# An antibody interface with a bacterial MoaD/ThiS family protein

The target is a bacterial protein of the MoaD/ThiS family, whose members typically carry sulfur on a C-terminal glycine.

Target sequence: MTIRVLNYIYDDKRELTIEADAPLRVRDILNRASIPLDLFGMAIAGGKVLLLDDLVPPGSEVRLIPPVGGG

The binder is an antibody Fv, starting from: VH: DVKLQESGGGLVQPGGSLKLSCAASGFTSDYYYDSWVRQTPEKRLEWVAYINQYNGRTYYPDTVKGRFTISRDNAKNTLYLQMNSLKEDTAMYYCARLYFRREAGPGMDVWGAGTTVTVSS VL: DIQMTQSPSSLSASLGGKVTITCKASQDVVNILAWYQHKPGKGPRLLIHYASILQPGIPSRFSGSGSGRDYSFSISNLEPEDIATYYCLQLFRRTTFGGGTKLEIK

This is the structural model for those sequences.
């Protein structure tokens, strides 16, 4: 099972796919994507806001958003 | 419920300085940034500063960067905006809280009533 | 920065009627967009967030829709209290307000 990650934190918008058999915390997704935690503002999955310790289930699409004011 | 009230507005000369305050009352467990937003005489709204409550990071648009400083006194539950080298900064200044609510998405849910800053010779 | 082009800049409509206001973003704002009501002497009031979610306590005659770069806001069954200026706000990157729409009721 996979999680599709849409990375809006960098200007050149990137997509990547992470192998996951269980839900991952947003912080774990950031670590696997080599994204420093301090560049993270929020994530969006299923129309909901997710923060660093919220879970993203396998088969989901997650959007990573930089901090407001940054960018 | 959280309530916000600004103070410290007034008339200043160009090149002058002014410090705004925003007193907060009430409690929330929600994740938020504190912010300052201004409305110009032309009725346009602009953000001028954010501060992340938890790590202290601050953010400014280019129009005020280097001149304005957002800060917070957690013991007093009060937000500040230090404004220096004032020029085309005449506006109504609002403090607002930008919440990141899971079921609803981000939004500036709570605003003060505003305080007026006039920069005039 | 993301520019938000809000149309129209002013409106006049009848009580009980319906109006629609649009905002077009210069880039995809991924539904991270809110609508505000602003009356003189008060702070702005959040009506709708995440393009279409009604803030608790806001009457259902207010609505929002859209995606990508194109967003709409409507007020149905207009009441006298709806006289105000309305703004969109994108919250995706460095937050930008639309130019506002002044609503009058004749």

The site comprises a hydrophobic strand surface (Met42, Ile44, Val49, Ile65), surrounding loops, and the tail from Pro66 to Gly71. Numbering is sequential along each chain. Binder residues are labelled heavy or light; unlabelled residues are the target's.

All structures and effects on binding are computed estimates rather than measurements. Each trial is compared with the reference, the best design so far, which carries forward unless replaced. Substitutions come in pairs, so individual contributions remain inferences.

## The tail and the hydrophobic surface

Trial 1 combines heavy L98T and light F92H. In the starting design, heavy Leu98 rests against Val68, and light Phe92 against Tyr8 and Ile65. Predicted affinity falls sharply, and no reliable pose emerges. Both replacements are more polar, which probably suits these nonpolar neighbours poorly.

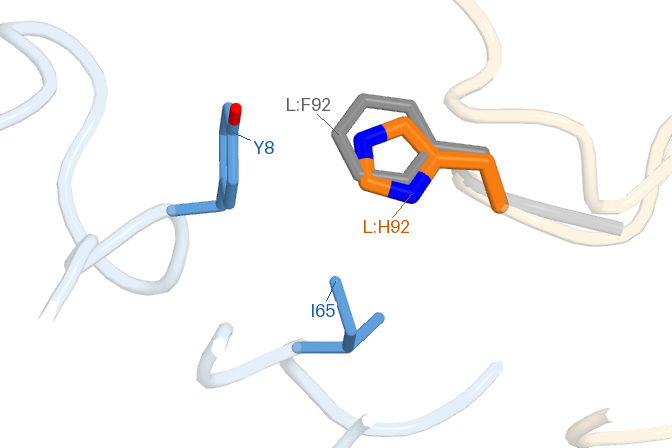
Light F92H near Tyr8 and Ile65, overlaid on the earlier pose, with the old side chain gray, the new one orange and target residues blue. Here and below, any dashes link polar atoms that lie close in one sampled model; the description keeps to bonds found in a majority of the models.

Trial 2 introduces heavy Y59H and light V30W. Heavy Tyr59 lies along Pro67, Gly69 and Gly70, while light Val30 touches Tyr8. The pair is predicted to be severely damaging, leaving the binding geometry uncertain. Histidine may cover the tail less well, or tryptophan may crowd Tyr8.

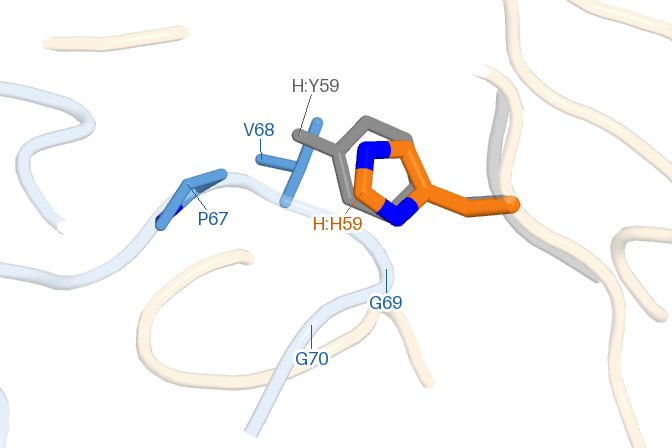
Heavy Y59H overlaid on the earlier pose, beside Pro67 through Gly70.

Trial 3 changes the same tail and Tyr8 contacts through heavy Y59L and light V30I. Predicted affinity decreases. Light Ile30 keeps Tyr8 and adds packing and a backbone hydrogen bond with Arg63, but heavy Leu59 reaches only Gly69. A flat ring probably fits the exposed glycine backbone better than a branched chain.

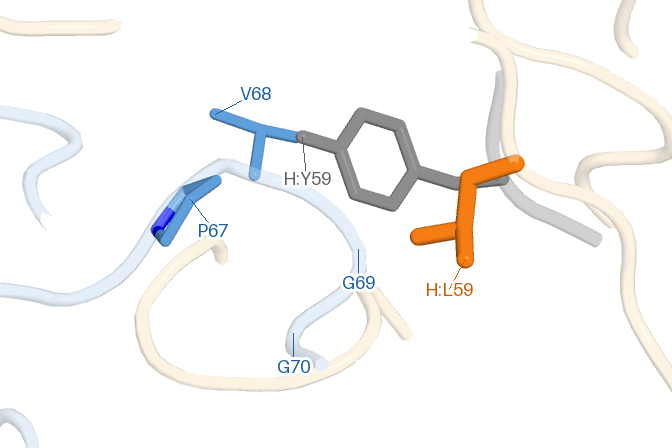
Heavy Y59L beside Pro67 through Gly70.

In trial 4, heavy F100I and light F92L replace rings that contact Met42 and Val68, and Tyr8 and Ile65, respectively. Predicted affinity rises, and this variant becomes the reference. Heavy Ile100 retains Met42 and light Leu92 retains Ile65. Heavy Tyr33 gains a hydrogen bond to the Val68 backbone, and light Val30 meets Arg63. Smaller hydrophobic side chains may let neighbouring loops settle closer.

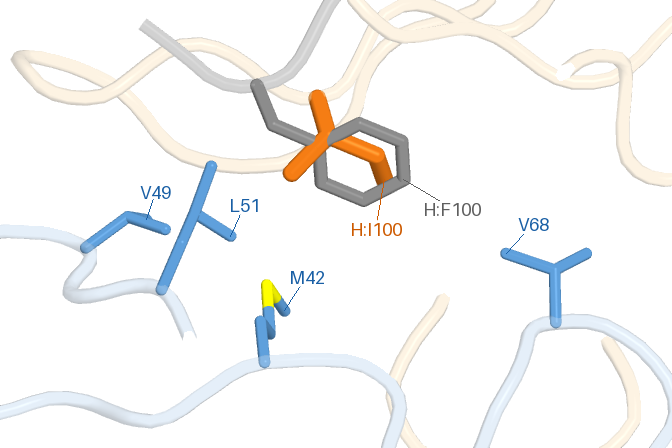
Heavy F100I among Met42, Val49, Leu51 and Val68.

Trial 5 pairs heavy Y59R, at the tail-covering tyrosine, with heavy E103L, whose glutamate lies against Lys48. The change is predicted to be damaging. Heavy Arg59 hydrogen-bonds to the Gly70 backbone, while heavy Leu103 only grazes Gly47. The pose shifts, and heavy Tyr33 loses its bond to Val68. Lost aromatic packing or lost charge complementarity could be responsible.

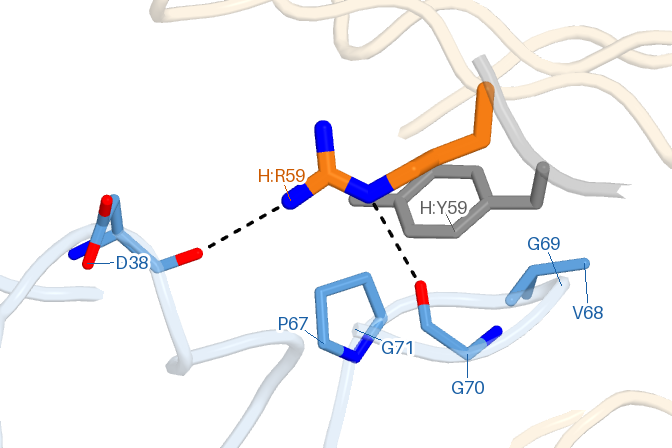
Heavy Y59R with Asp38 and Pro67 through Gly71.

## Heavy CDR3 and the light-chain loops

Trial 6 makes heavy Y54D, at a position without stable target contact, and heavy P106F, where proline touches Met42. Predicted affinity increases, so both substitutions enter the reference. Heavy Asp54 also lacks a stable contact, and heavy Phe106 stays on Met42. Light Arg93 gains a hydrogen bond to the Tyr10 backbone, while heavy Arg102 loses its backbone bond to Val49. A larger nonpolar surface may cover the methionine better, although the aspartate could act indirectly.

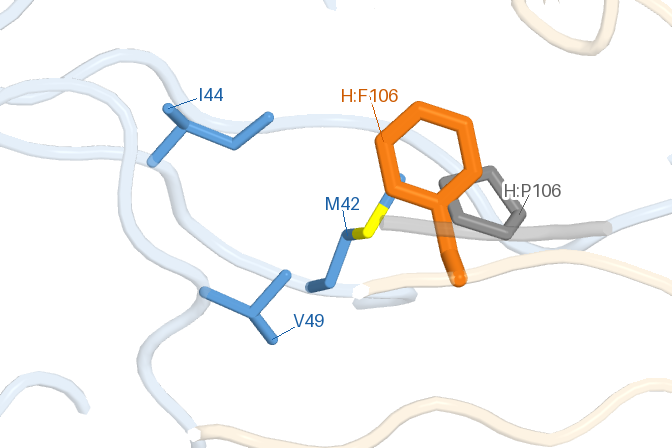
Heavy P106F beside Met42, Ile44 and Val49.

Trial 7 tests heavy F106Y and light R93N. The phenylalanine contacts Met42; the arginine hydrogen-bonds to the backbones of Tyr8 and Tyr10 and forms a salt bridge with Asp11. Predicted affinity falls. Heavy Tyr106 touches Met42 and Val68, but light Asn93 merely rests on Pro66, and heavy Tyr33 loses its bond to Val68. Asparagine, short and neutral, probably cannot replace the arginine's polar network.

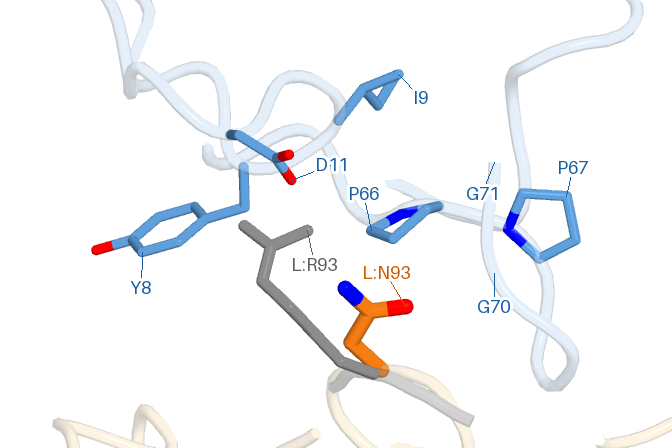
Light R93N near Tyr8, Asp11 and Pro66.

Trial 8 joins heavy R102K, at a salt bridge with Asp54, to light T95P, where threonine brushes Val68. Together they are predicted to be damaging. Heavy Lys102 preserves the bridge, and light Pro95 grazes Val68 and Gly69. However, light Arg94 loses its Gly69 packing and its backbone bond to Gly70, suggesting that proline distorts the loop holding the tail.

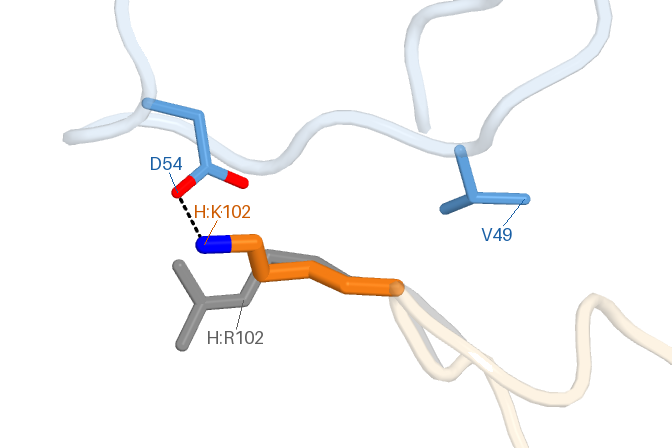
Heavy R102K beside Val49 and Asp54.

Trial 9 applies heavy I100V and light Y50T. The isoleucine touches Met42, while the tyrosine covers Ile44 and Gly47 and hydrogen-bonds to Arg63. A large decrease in predicted affinity follows. Heavy Val100 contacts Val49 and Leu51 instead of Met42, and light Thr50 has no persistent partner. Shortening both probably leaves the hydrophobic surface underpacked.

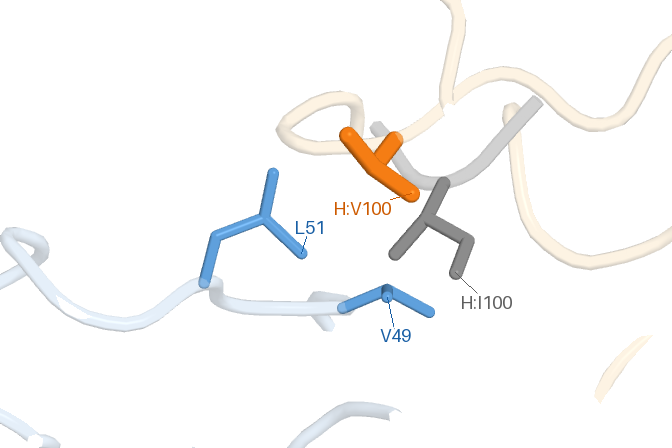
Heavy I100V near Val49 and Leu51, with the old binder overlaid on the new pose.

Trial 10 combines heavy F106I, at the Met42 contact, with light V30I, where valine touches Tyr8 and Arg63. The pair is predicted to be tolerated, without displacing the reference. Both isoleucines keep these packing partners, though the backbone bond to Arg63 disappears and light Tyr50 leaves Ile44 and Gly47. Heavy position 106 apparently needs no aromatic ring. The result also points to heavy Y59L as the likelier liability in trial 3.

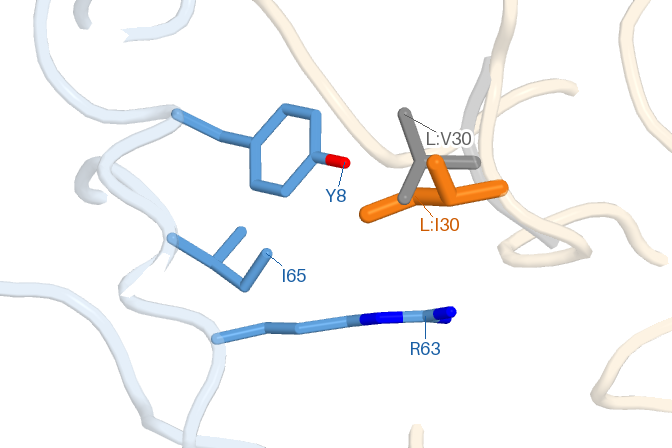
Light V30I beside Tyr8, Arg63 and Ile65.

## Tail contacts and the rim of the site

Trial 11 introduces heavy Y33W and light Y50Q. The heavy-chain tyrosine packs against Val68 and bonds to its backbone; the light-chain one engages Ile44, Gly47 and Arg63. Predicted affinity decreases. Heavy Trp33 covers Pro67 and Val68 without the hydrogen bond, and light Gln50 only skims Ile44 and Gly47. Each tyrosine seems useful for combining a ring with a hydroxyl.

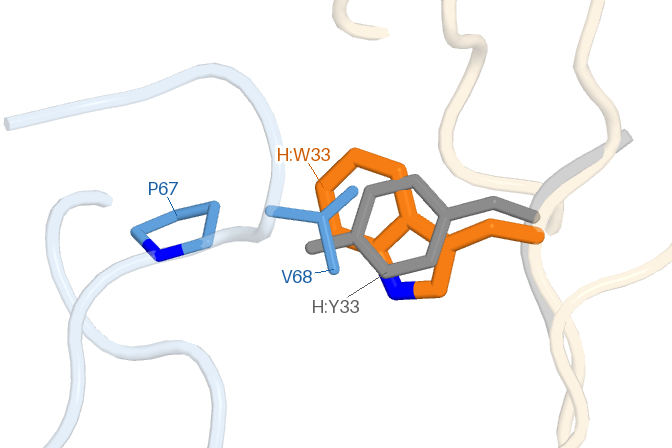
Heavy Y33W beside Pro67 and Val68.

In trial 12, heavy R102N replaces the salt-bridge partner of Asp54, and light T95E replaces the threonine skirting Val68. Predicted affinity is essentially unchanged, and the reference stands. Heavy Asn102 makes a backbone bond with Val49, while light Glu95 packs against Val68 and bonds to the Gly69 backbone. Either the bridge contributes little or these contacts compensate.

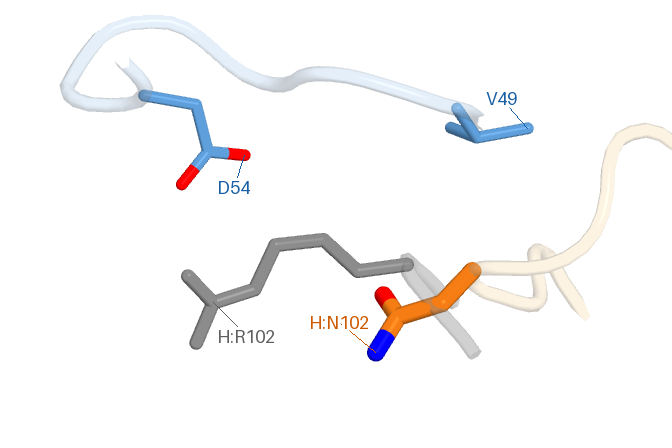
Heavy R102N beside Val49 and Asp54.

Trial 13 makes light V30P and light L92V. The valine contacts Tyr8 and Arg63, with a backbone bond to the latter, and the leucine touches Ile65. Predicted affinity falls. Light Pro30 keeps the packing but loses the bond, and light Val92 trades Ile65 for Tyr8. Since trial 10 tolerates losing that bond, valine's shorter reach or proline's rigidity is the likelier explanation.

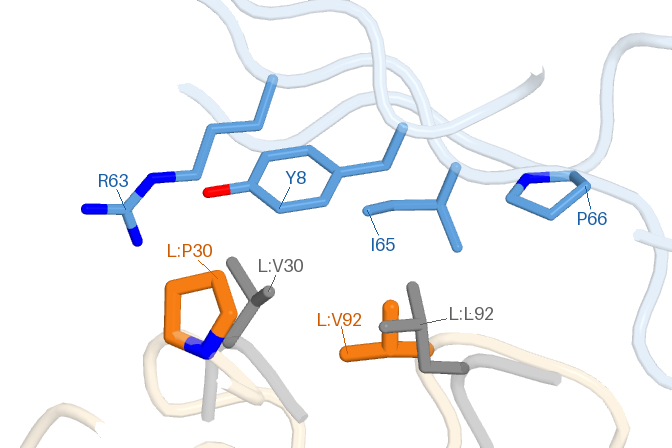
Light V30P and light L92V among Tyr8, Arg63, Ile65 and Pro66.

Trial 14 pairs light I32E, at a contact with Ile65, and light R93Y, at the arginine engaging Tyr8, Tyr10 and Asp11. The predicted effect is strongly damaging, and no dependable pose is found. Glutamate would probably bury a charge against hydrophobic surface, while tyrosine cannot form the salt bridge.

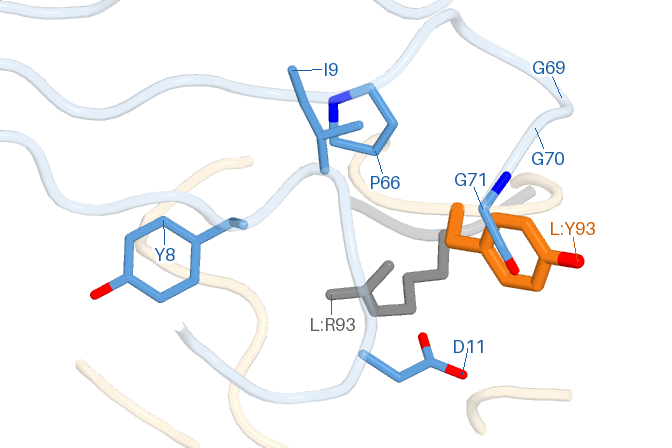
Light R93Y overlaid on the earlier pose, near Tyr8, Asp11 and the tail.

Trial 15 introduces light R94G and light T95S. The arginine lies against Gly69 and shares a backbone bond with Gly70; the threonine lightly touches Val68. The pair is predicted to be advantageous and becomes the reference. Light Gly94 keeps the Gly70 bond, light Ser95 has no steady contact, and light Arg93 gains packing against Asp11. The contacts explain little, though a less crowded loop may accommodate the tail more easily.

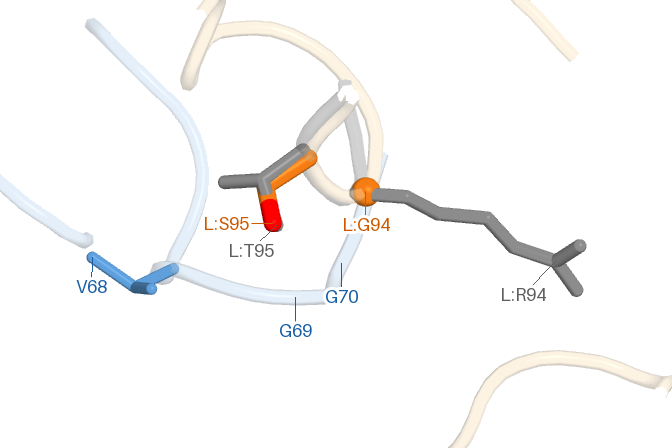
Light R94G and light T95S beside Val68, Gly69 and Gly70.

## What the target asks of a binder

The best design carries heavy Y54D, F100I and P106F with light F92L, R94G and T95S. Its modelled interface is confident, and its predicted affinity is far above that of the starting design.

Final sequence: VH: DVKLQESGGGLVQPGGSLKLSCAASGFTSDYYYDSWVRQTPEKRLEWVAYINQDNGRTYYPDTVKGRFTISRDNAKNTLYLQMNSLKEDTAMYYCARLYIRREAGFGMDVWGAGTTVTVSS VL: DIQMTQSPSSLSASLGGKVTITCKASQDVVNILAWYQHKPGKGPRLLIHYASILQPGIPSRFSGSGSGRDYSFSISNLEPEDIATYYCLQLLRGSTFGGGTKLEIK

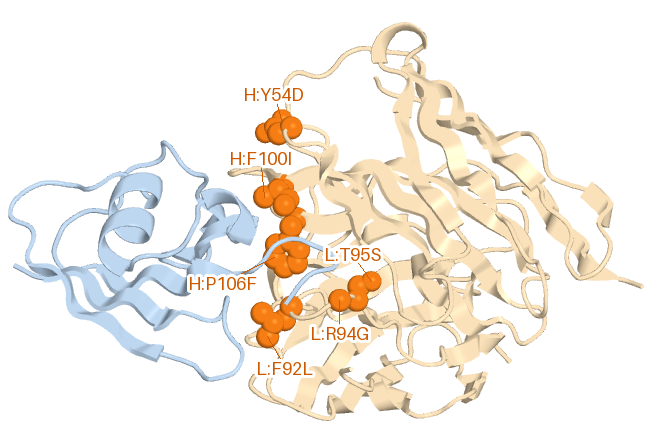
The final complex, with the target pale blue, the binder pale orange and side chains that differ from the start as orange spheres.

The predictions favor aromatic residues along the tail, notably heavy Tyr33 and Tyr59, supported by heavy Trp47, Tyr50 and Leu98. Small residues suit light positions 94 and 95, where the backbone of the former binds Gly70.

Over Met42 and Ile65, they favor hydrophobic side chains of sufficient reach: heavy Ile100, phenylalanine or isoleucine at heavy 106, and light Ile32 and Leu92. At the rim, light Tyr50 spans Ile44, Gly47 and Arg63, and light Arg93 anchors the loop around Asp11. The salt bridge to Asp54 appears replaceable, while that between heavy Arg57 and Asp38 is untested.

With the caveat that every substitution has a partner, the predictions argue against replacing the contacting tyrosines or light Arg93, placing polar groups on the hydrophobic surface, shortening heavy 100 or light 92 to valine, and introducing proline at light 30 or 95.